# Designing a minibinder for a bacterial phage tail protein

The target is a phage tail protein from bacteria.

Target sequence: MLVETQEAIIQALTELNVFRHLDGWQGNIEELIKVPTKLPSAHVALGEIIYGEEPAAIGSKLSLDDMVWNVIITASNVRDRKSGAVECYSLIESSADKLKMMKIADGWLWPEGAKLLYAKNGLSVYGLSLRIETEQ

Starting minibinder: SEDLVNKVIEVGKLLSPPAKAAIAAASSGKSSDKARRRVRREVWESAEEVLQDLSVREFEELVDMLIQ

The two are predicted to dock like this:
Amino acid sequence: MLVETQEAIIQALTELNVFRHLDGWQGNIEELIKVPTKLPSAHVALGEIIYGEEPAAIGSKLSLDDMVWNVIITASNVRDRKSGAVECYSLIESSADKLKMMKIADGWLWPEGAKLLYAKNGLSVYGLSLRIETEQ
Amino acid sequence: SEDLVNKVIEVGKLLSPPAKAAIAAASSGKSSDKARRRVRREVWESAEEVLQDLSVREFEELVDMLIQ
Repeated sequence: MLVETQEAIIQALTELNVFRHLDGWQGNIEELIKVPTKLPSAHVALGEIIYGEEPAAIGSKLSLDDMVWNVIITASNVRDRKSGAVECYSLIESSADKLKMMKIADGWLWPEGAKLLYAKNGLSVYGLSLRIETEQ
Repeated sequence: SEDLVNKVIEVGKLLSPPAKAAIAAASSGKSSDKARRRVRREVWESAEEVLQDLSVREFEELVDMLIQ
């Protein structure tokens, strides 16, 4: 399920045809920014799993309430910072619009927000946060 | 704006019974994130083909108009 979710998000972003590099990511952001890739790039990482709070009865499985996934979007700002930031804004908006209400297993993907993660050394890096919402 | 209002009317004709129930629950009580997420899901499932071309912002606005 987690690998399948990651792959589904990558496949959807591939269909946008705006990223020169797409992959999963399972490490920290500080390691990610050191890996040379063609830009713009996106990396899909699991951010958080939220489990049900109520203790399971004996023999019951732990249920997942929600998951948070991050799309880490990187663009070059070597020419100037304004161009790099504007490119990231367009990439964020296109990705969010593509991924909204995407059905994944027993849930639905919704873009919750985006934030600046890194803006140094000729790179602009934003994180797009996505929630998989399950039925009650 | 006028195009979105027309979209809301069209979607309203397509709402399933669960979608109508979710909207009624969100409209009659104090709004919660969970109630709004349910409306979003049920509305989408009712009218997916009509809704696919909306941006995230436009879909959020449509949901707001339905809950009113």

Every structure and effect we discuss comes from a computer prediction, with no laboratory measurement behind it.

## S55R

We begin in a binder loop, where S55 only grazes target D97 and K100. The S55R variant, set against the starting design, is predicted to bind about equally well. Arginine forms a salt bridge with target D97, but this pairing may be too exposed to water to add much. The starting design remains the current lead.

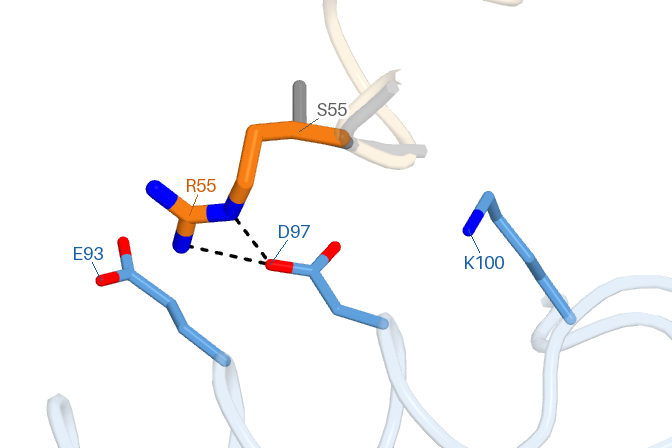
S55R near target D97 and K100, with the old side chain in gray, the new one in orange and target residues in blue. In every panel, a dashed line is a polar contact in that particular model; only those that persist from model to model count as bonds in the text.

## F59V

In binder helix 4, F59 rests against target M101 and W110. Predicted binding strength for F59V seems level with the current lead. Valine keeps the W110 contact and gives up M101, so a full aromatic ring appears unnecessary here. We keep F59.

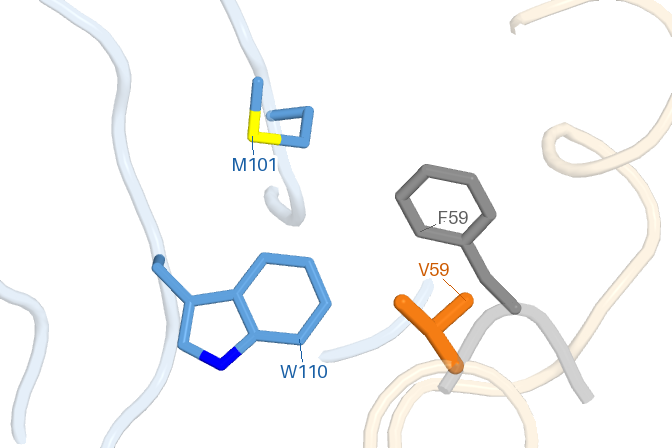
F59V beside target M101 and W110.

## R40Y

R40 reaches the same target pair, M101 and W110, from binder helix 3. The binder with R40Y matches the current lead in predicted affinity. Tyrosine touches only W110, and binder E60 loses its hydrogen bond to that tryptophan. Perhaps the ring covers enough surface to compensate. R40 stays.

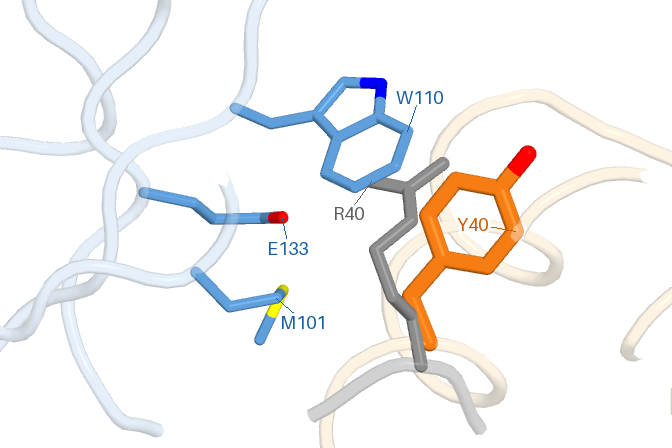
R40Y with target M101, W110 and E133.

## R40S

Now serine replaces the arginine that lies across target M101 and W110. Per the model, R40S probably lowers affinity. There is no reliable bound structure to inspect, but serine is plausibly too short to cover these residues. We leave it behind.

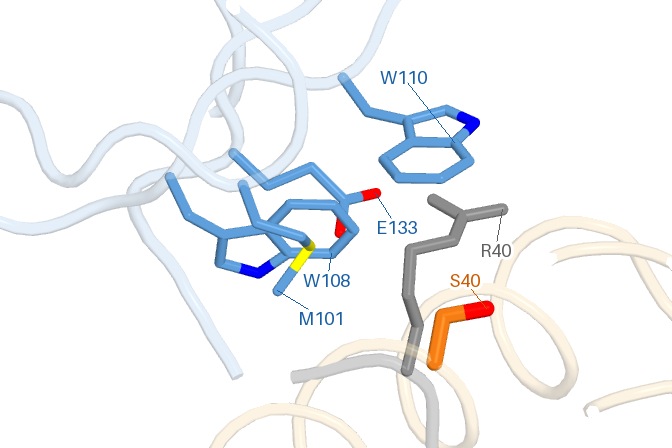
R40S with target M101, W108, W110 and E133.

## R40G

Glycine removes that same side chain from target M101 and W110 altogether. The R40G variant is a weaker predicted binder than the current lead, and its placement is again uncertain. Glycine can destabilize a helix, but the serine result suggests a shared cause in lost bulk. We retain arginine.

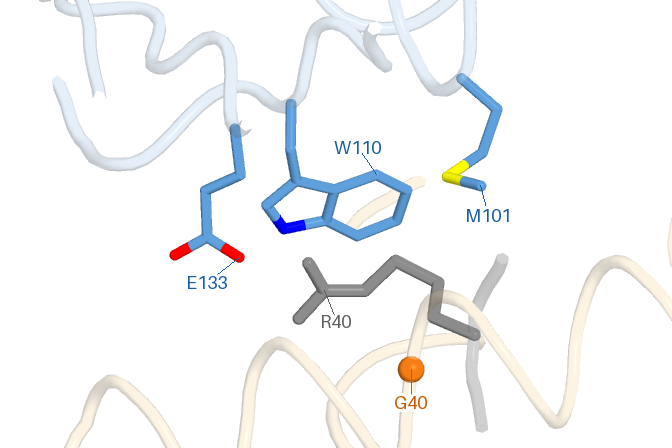
R40G near target M101, W110 and E133.

## V56E

V56, in binder helix 4, nestles among target A96, K100, W110 and P111, while its backbone hydrogen-bonds to target D97. Computed binding strength for V56E seems far lower than for the current lead. The model finds no convincing arrangement for the complex. Burying a charge in this largely nonpolar pocket, close to the acidic D97, is probably costly. Valine stays.

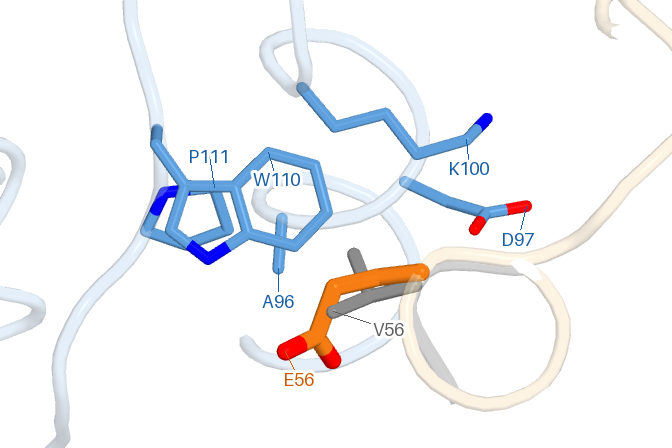
V56E among target A96, D97, K100, W110 and P111.

## L54I

Back in the binder loop, L54 hydrogen-bonds to target K100 through its backbone. The binder with L54I is expected to match the current lead. The bond survives, which makes sense for a main-chain interaction. Binder R41 also comes near the like-charged target K103, with no evident penalty. We keep leucine.

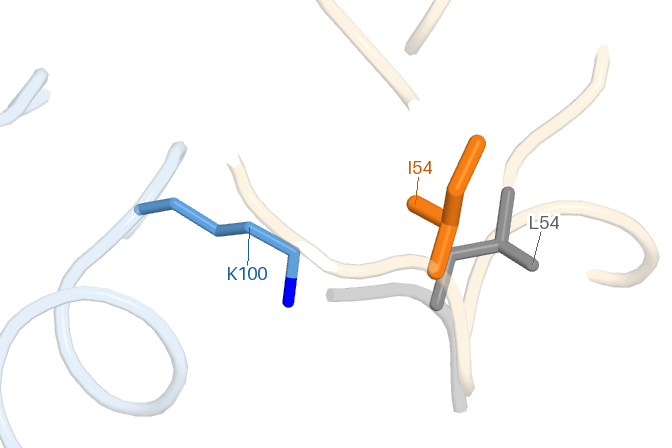
L54I next to target K100.

## F59W

Here tryptophan takes the place of the phenylalanine touching target M101 and W110. Per the model, F59W probably weakens binding. No dependable bound structure emerges. Since the smaller valine is tolerated, the double ring may simply be too big, and we discard it.

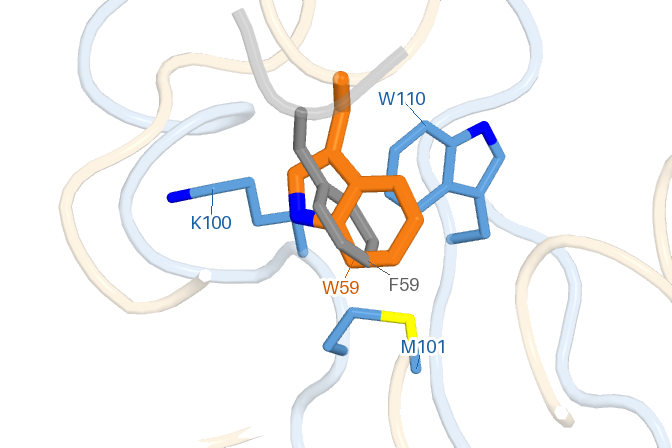
F59W with target K100, M101 and W110.

## K34R

K34, in binder helix 3, leans on Q136, the last residue of the target chain. The K34R variant, set against the current lead, is predicted to be an equivalent binder. Arginine holds no consistent target contact, suggesting that the lysine's contact contributes little. The lead is unchanged.

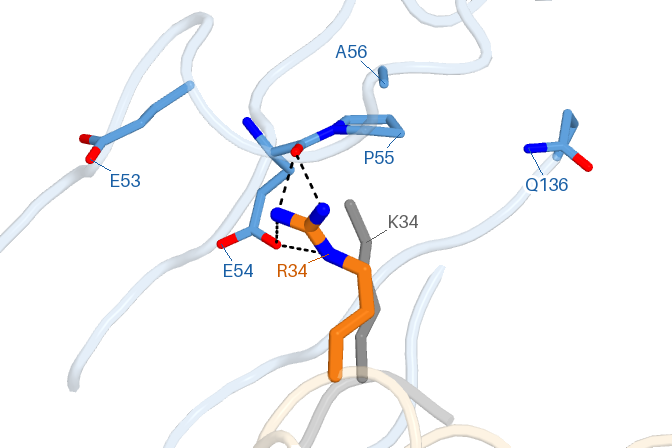
K34R with target E53, E54, P55, A56 and Q136.

## F59Y

This substitution adds a hydroxyl to the binder ring that meets target M101 and W110. Modelled binding strength for F59Y seems level with the current lead. Both contacts persist, so the site apparently accepts a single ring with or without the hydroxyl. F59 stays.

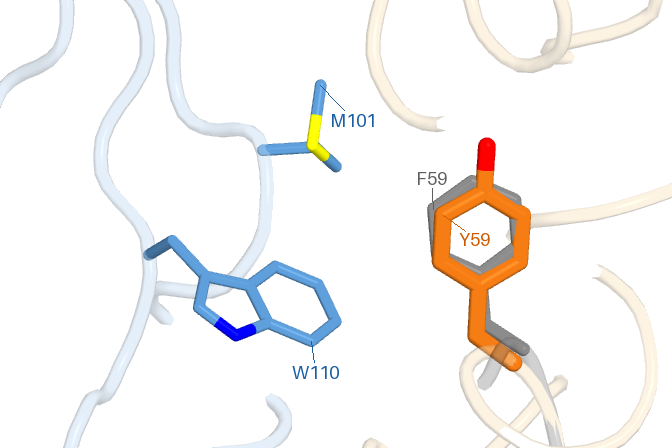
F59Y beside target M101 and W110.

## R37L

R37, in binder helix 3, touches target E133 and forms a salt bridge with it, but also sits near the positive target R131. The binder with R37L is predicted to outbind the current lead. Leucine still touches E133, while the salt bridge and the like-charge encounter disappear, as does the hydrogen bond from binder E60 to target W110. Relief from repulsion, with a nonpolar contact preserved, may outweigh those lost bonds. This variant becomes the current lead.

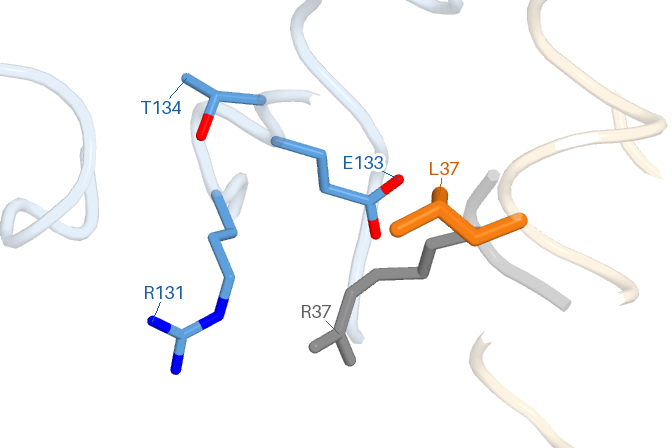
R37L near target R131, E133 and T134.

## E60D with L37

In this lead, E60 of binder helix 4 lies against target W110. Per the model, E60D probably lowers affinity. Aspartate still touches W110, so the contacts do not explain the drop, though aspartate is generally less suited to helices. We keep glutamate.

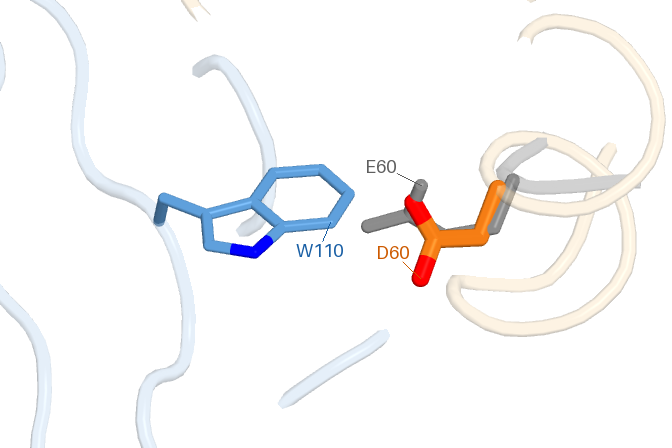
E60D beside target W110.

## R41Q

R41, in binder helix 3, now contacts target W108, T134 and E135 and hydrogen-bonds to the backbone of target E133 and T134. The R41Q variant is a stronger predicted binder than the current lead. Glutamine keeps W108 and the backbone bonds but sheds the other contacts, and binder W44 lets go of target K100. A shorter, neutral side chain may satisfy the target's strand with less cost in flexibility and displaced water. We carry Q41 forward alongside L37.

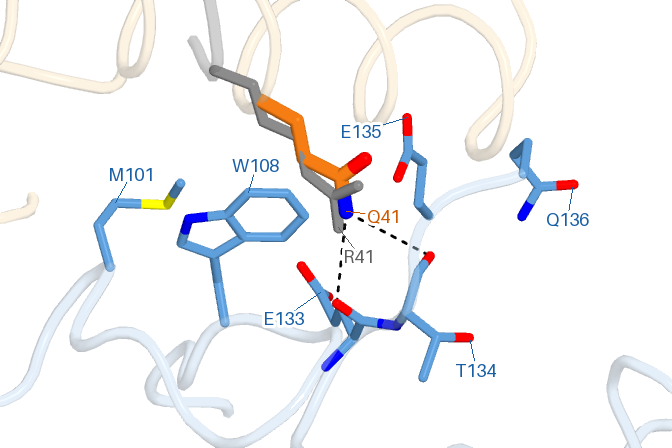
R41Q with target W108, E133, T134 and E135.

## E60D with L37 and Q41

We return to binder E60, still resting on target W110. Predicted binding strength for E60D seems lower than for the current lead. The W110 contact remains, and binder E42 even moves away from the like-charged target E135. Again the contacts offer no explanation, and glutamate stays.

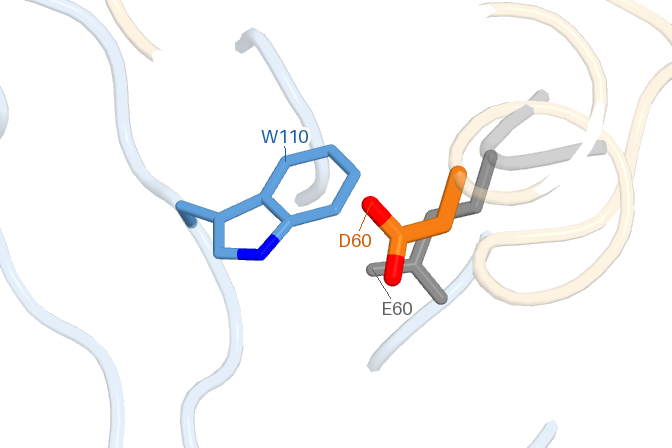
E60D beside target W110 in the binder carrying L37 and Q41.

## Q41L

Binder Q41 touches target W108 and bonds to the backbone of target E133 and T134. The binder with Q41L is predicted to underperform the current lead by a wide margin. Leucine reaches target W108 and E135, but its side chain cannot hydrogen-bond, and binder E45 loses contact with W108. Leaving the target's backbone without its partner is the likely cost. We keep Q41.

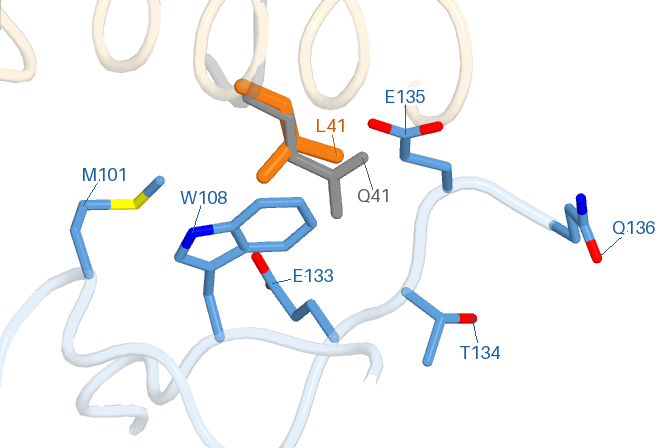
Q41L with target W108, E133, T134 and E135.

## Q41I

Next, isoleucine replaces the same glutamine, with its target W108 contact and backbone bonds. Per the model, Q41I probably reduces affinity, though less severely than leucine. It too touches target W108 and E135 without the hydrogen bonds. Both results suggest that nonpolar contact cannot replace those bonds, so Q41 remains.

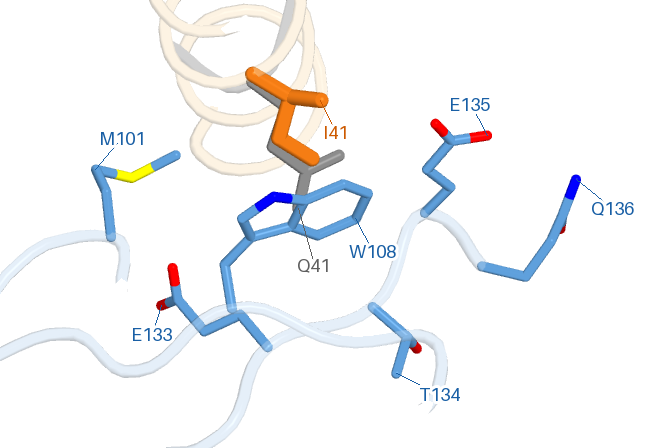
Q41I with target W108, E133, T134 and E135.

## E45K

One turn further along binder helix 3, E45 lies against target W108. The E45K variant, set against the current lead, is predicted to be a stronger binder. Lysine preserves that contact and adds a salt bridge to target E135. Binder R38 now reaches target Q136, while Q41 touches E135 and hydrogen-bonds to the Q136 backbone. The charge reversal seems to draw in the target's acidic tail. K45 joins L37 and Q41 in the current lead.

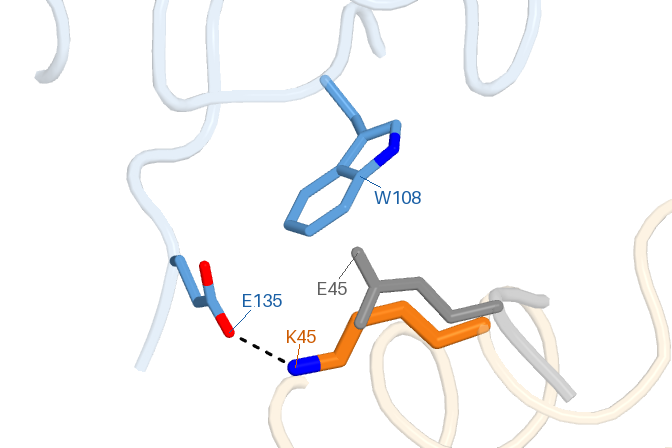
E45K with target W108 and E135.

## R40Y with L37, Q41 and K45

Binder R40 still covers target M101 and W110, and in this lead it also forms a salt bridge with target E133. Computed binding strength for R40Y seems far lower than for the current lead.

Tyrosine keeps only W110, and its neighbors rearrange. Binder K34 pairs with E133, L37 trades target Q136 for W110, and Q41 gains M101 while losing target E135 and its bond to the T134 backbone. Why is tyrosine tolerated earlier but not here? Probably because R40 has taken over the E133 salt bridge that R37 once supplied. We keep R40.

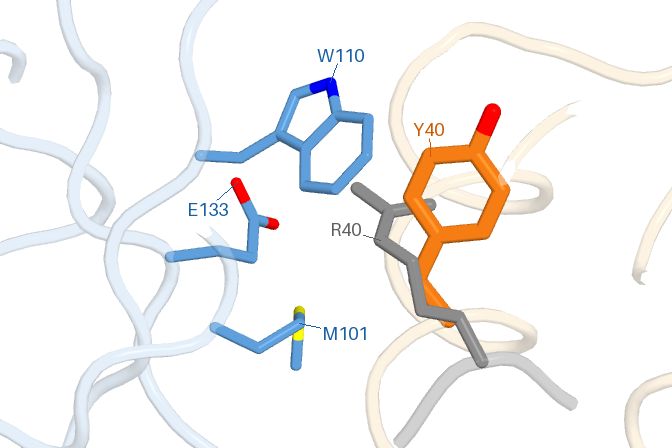
R40Y with target M101, W110 and E133 in the binder carrying L37, Q41 and K45.

## K45R

Binder K45 both touches target W108 and pairs with target E135. The binder with K45R is expected to underperform the current lead. Arginine keeps the salt bridge but loses W108, and easing the like-charge contact between binder E42 and target E135 does not make up for it. Charge alone is apparently insufficient, and lysine stays.

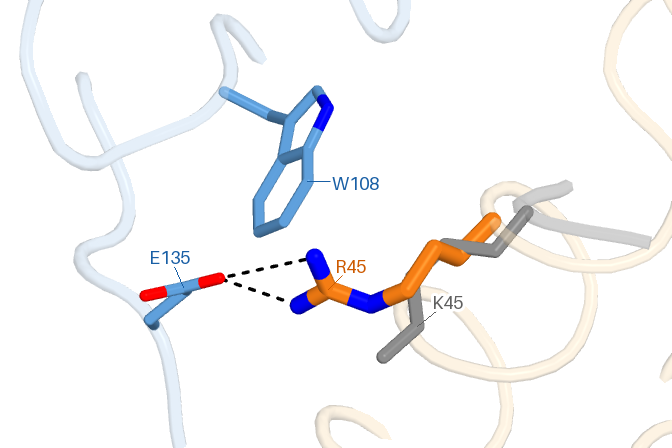
K45R with target W108 and E135.

## What this target wants from a binder

The best design overall carries R37L+R41Q+E45K and is predicted to bind far better than the starting design, with a confidently modelled interface.

Final minibinder: SEDLVNKVIEVGKLLSPPAKAAIAAASSGKSSDKARLRVRQEVWKSAEEVLQDLSVREFEELVDMLIQ

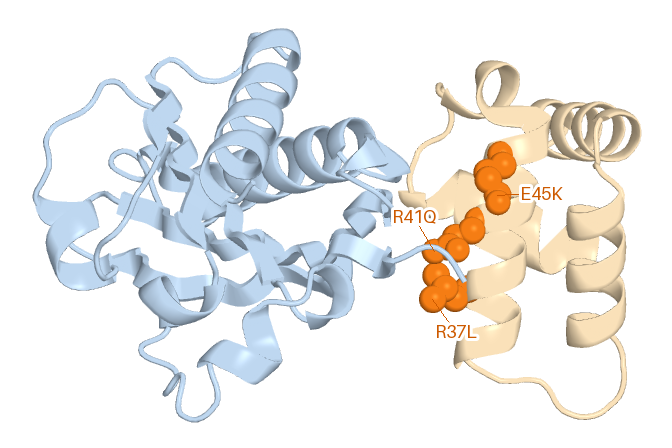
The final complex, with the target in pale blue, the binder in pale orange and side chains that differ from the start as orange spheres.

The predictions favor a binder that covers the nonpolar patch around target M101 and W110. Binder position 56 suits a small hydrophobic residue such as valine, and position 59 accepts valine, phenylalanine or tyrosine. Position 40 wants arginine, long enough to cover the patch and charged to pair with target E133. Binder W44 adds contact with M101, though it is never varied, and the backbone at 54 and 56 bonds to target K100 and D97.

Toward the target's tail, the predictions favor leucine over arginine at binder position 37, near target R131. They favor glutamine at 41 to hydrogen-bond with the target backbone, and lysine at 45 to reach both target W108 and E135. The substitutions tried at binder positions 34, 54 and 55 make little difference.

On the binder, the predictions argue against glutamate at 56, tryptophan at 59, aspartate at 60, arginine at 45 and leucine or isoleucine at 41. At 40, they argue against small residues, and against tyrosine once that arginine holds the salt bridge to target E133.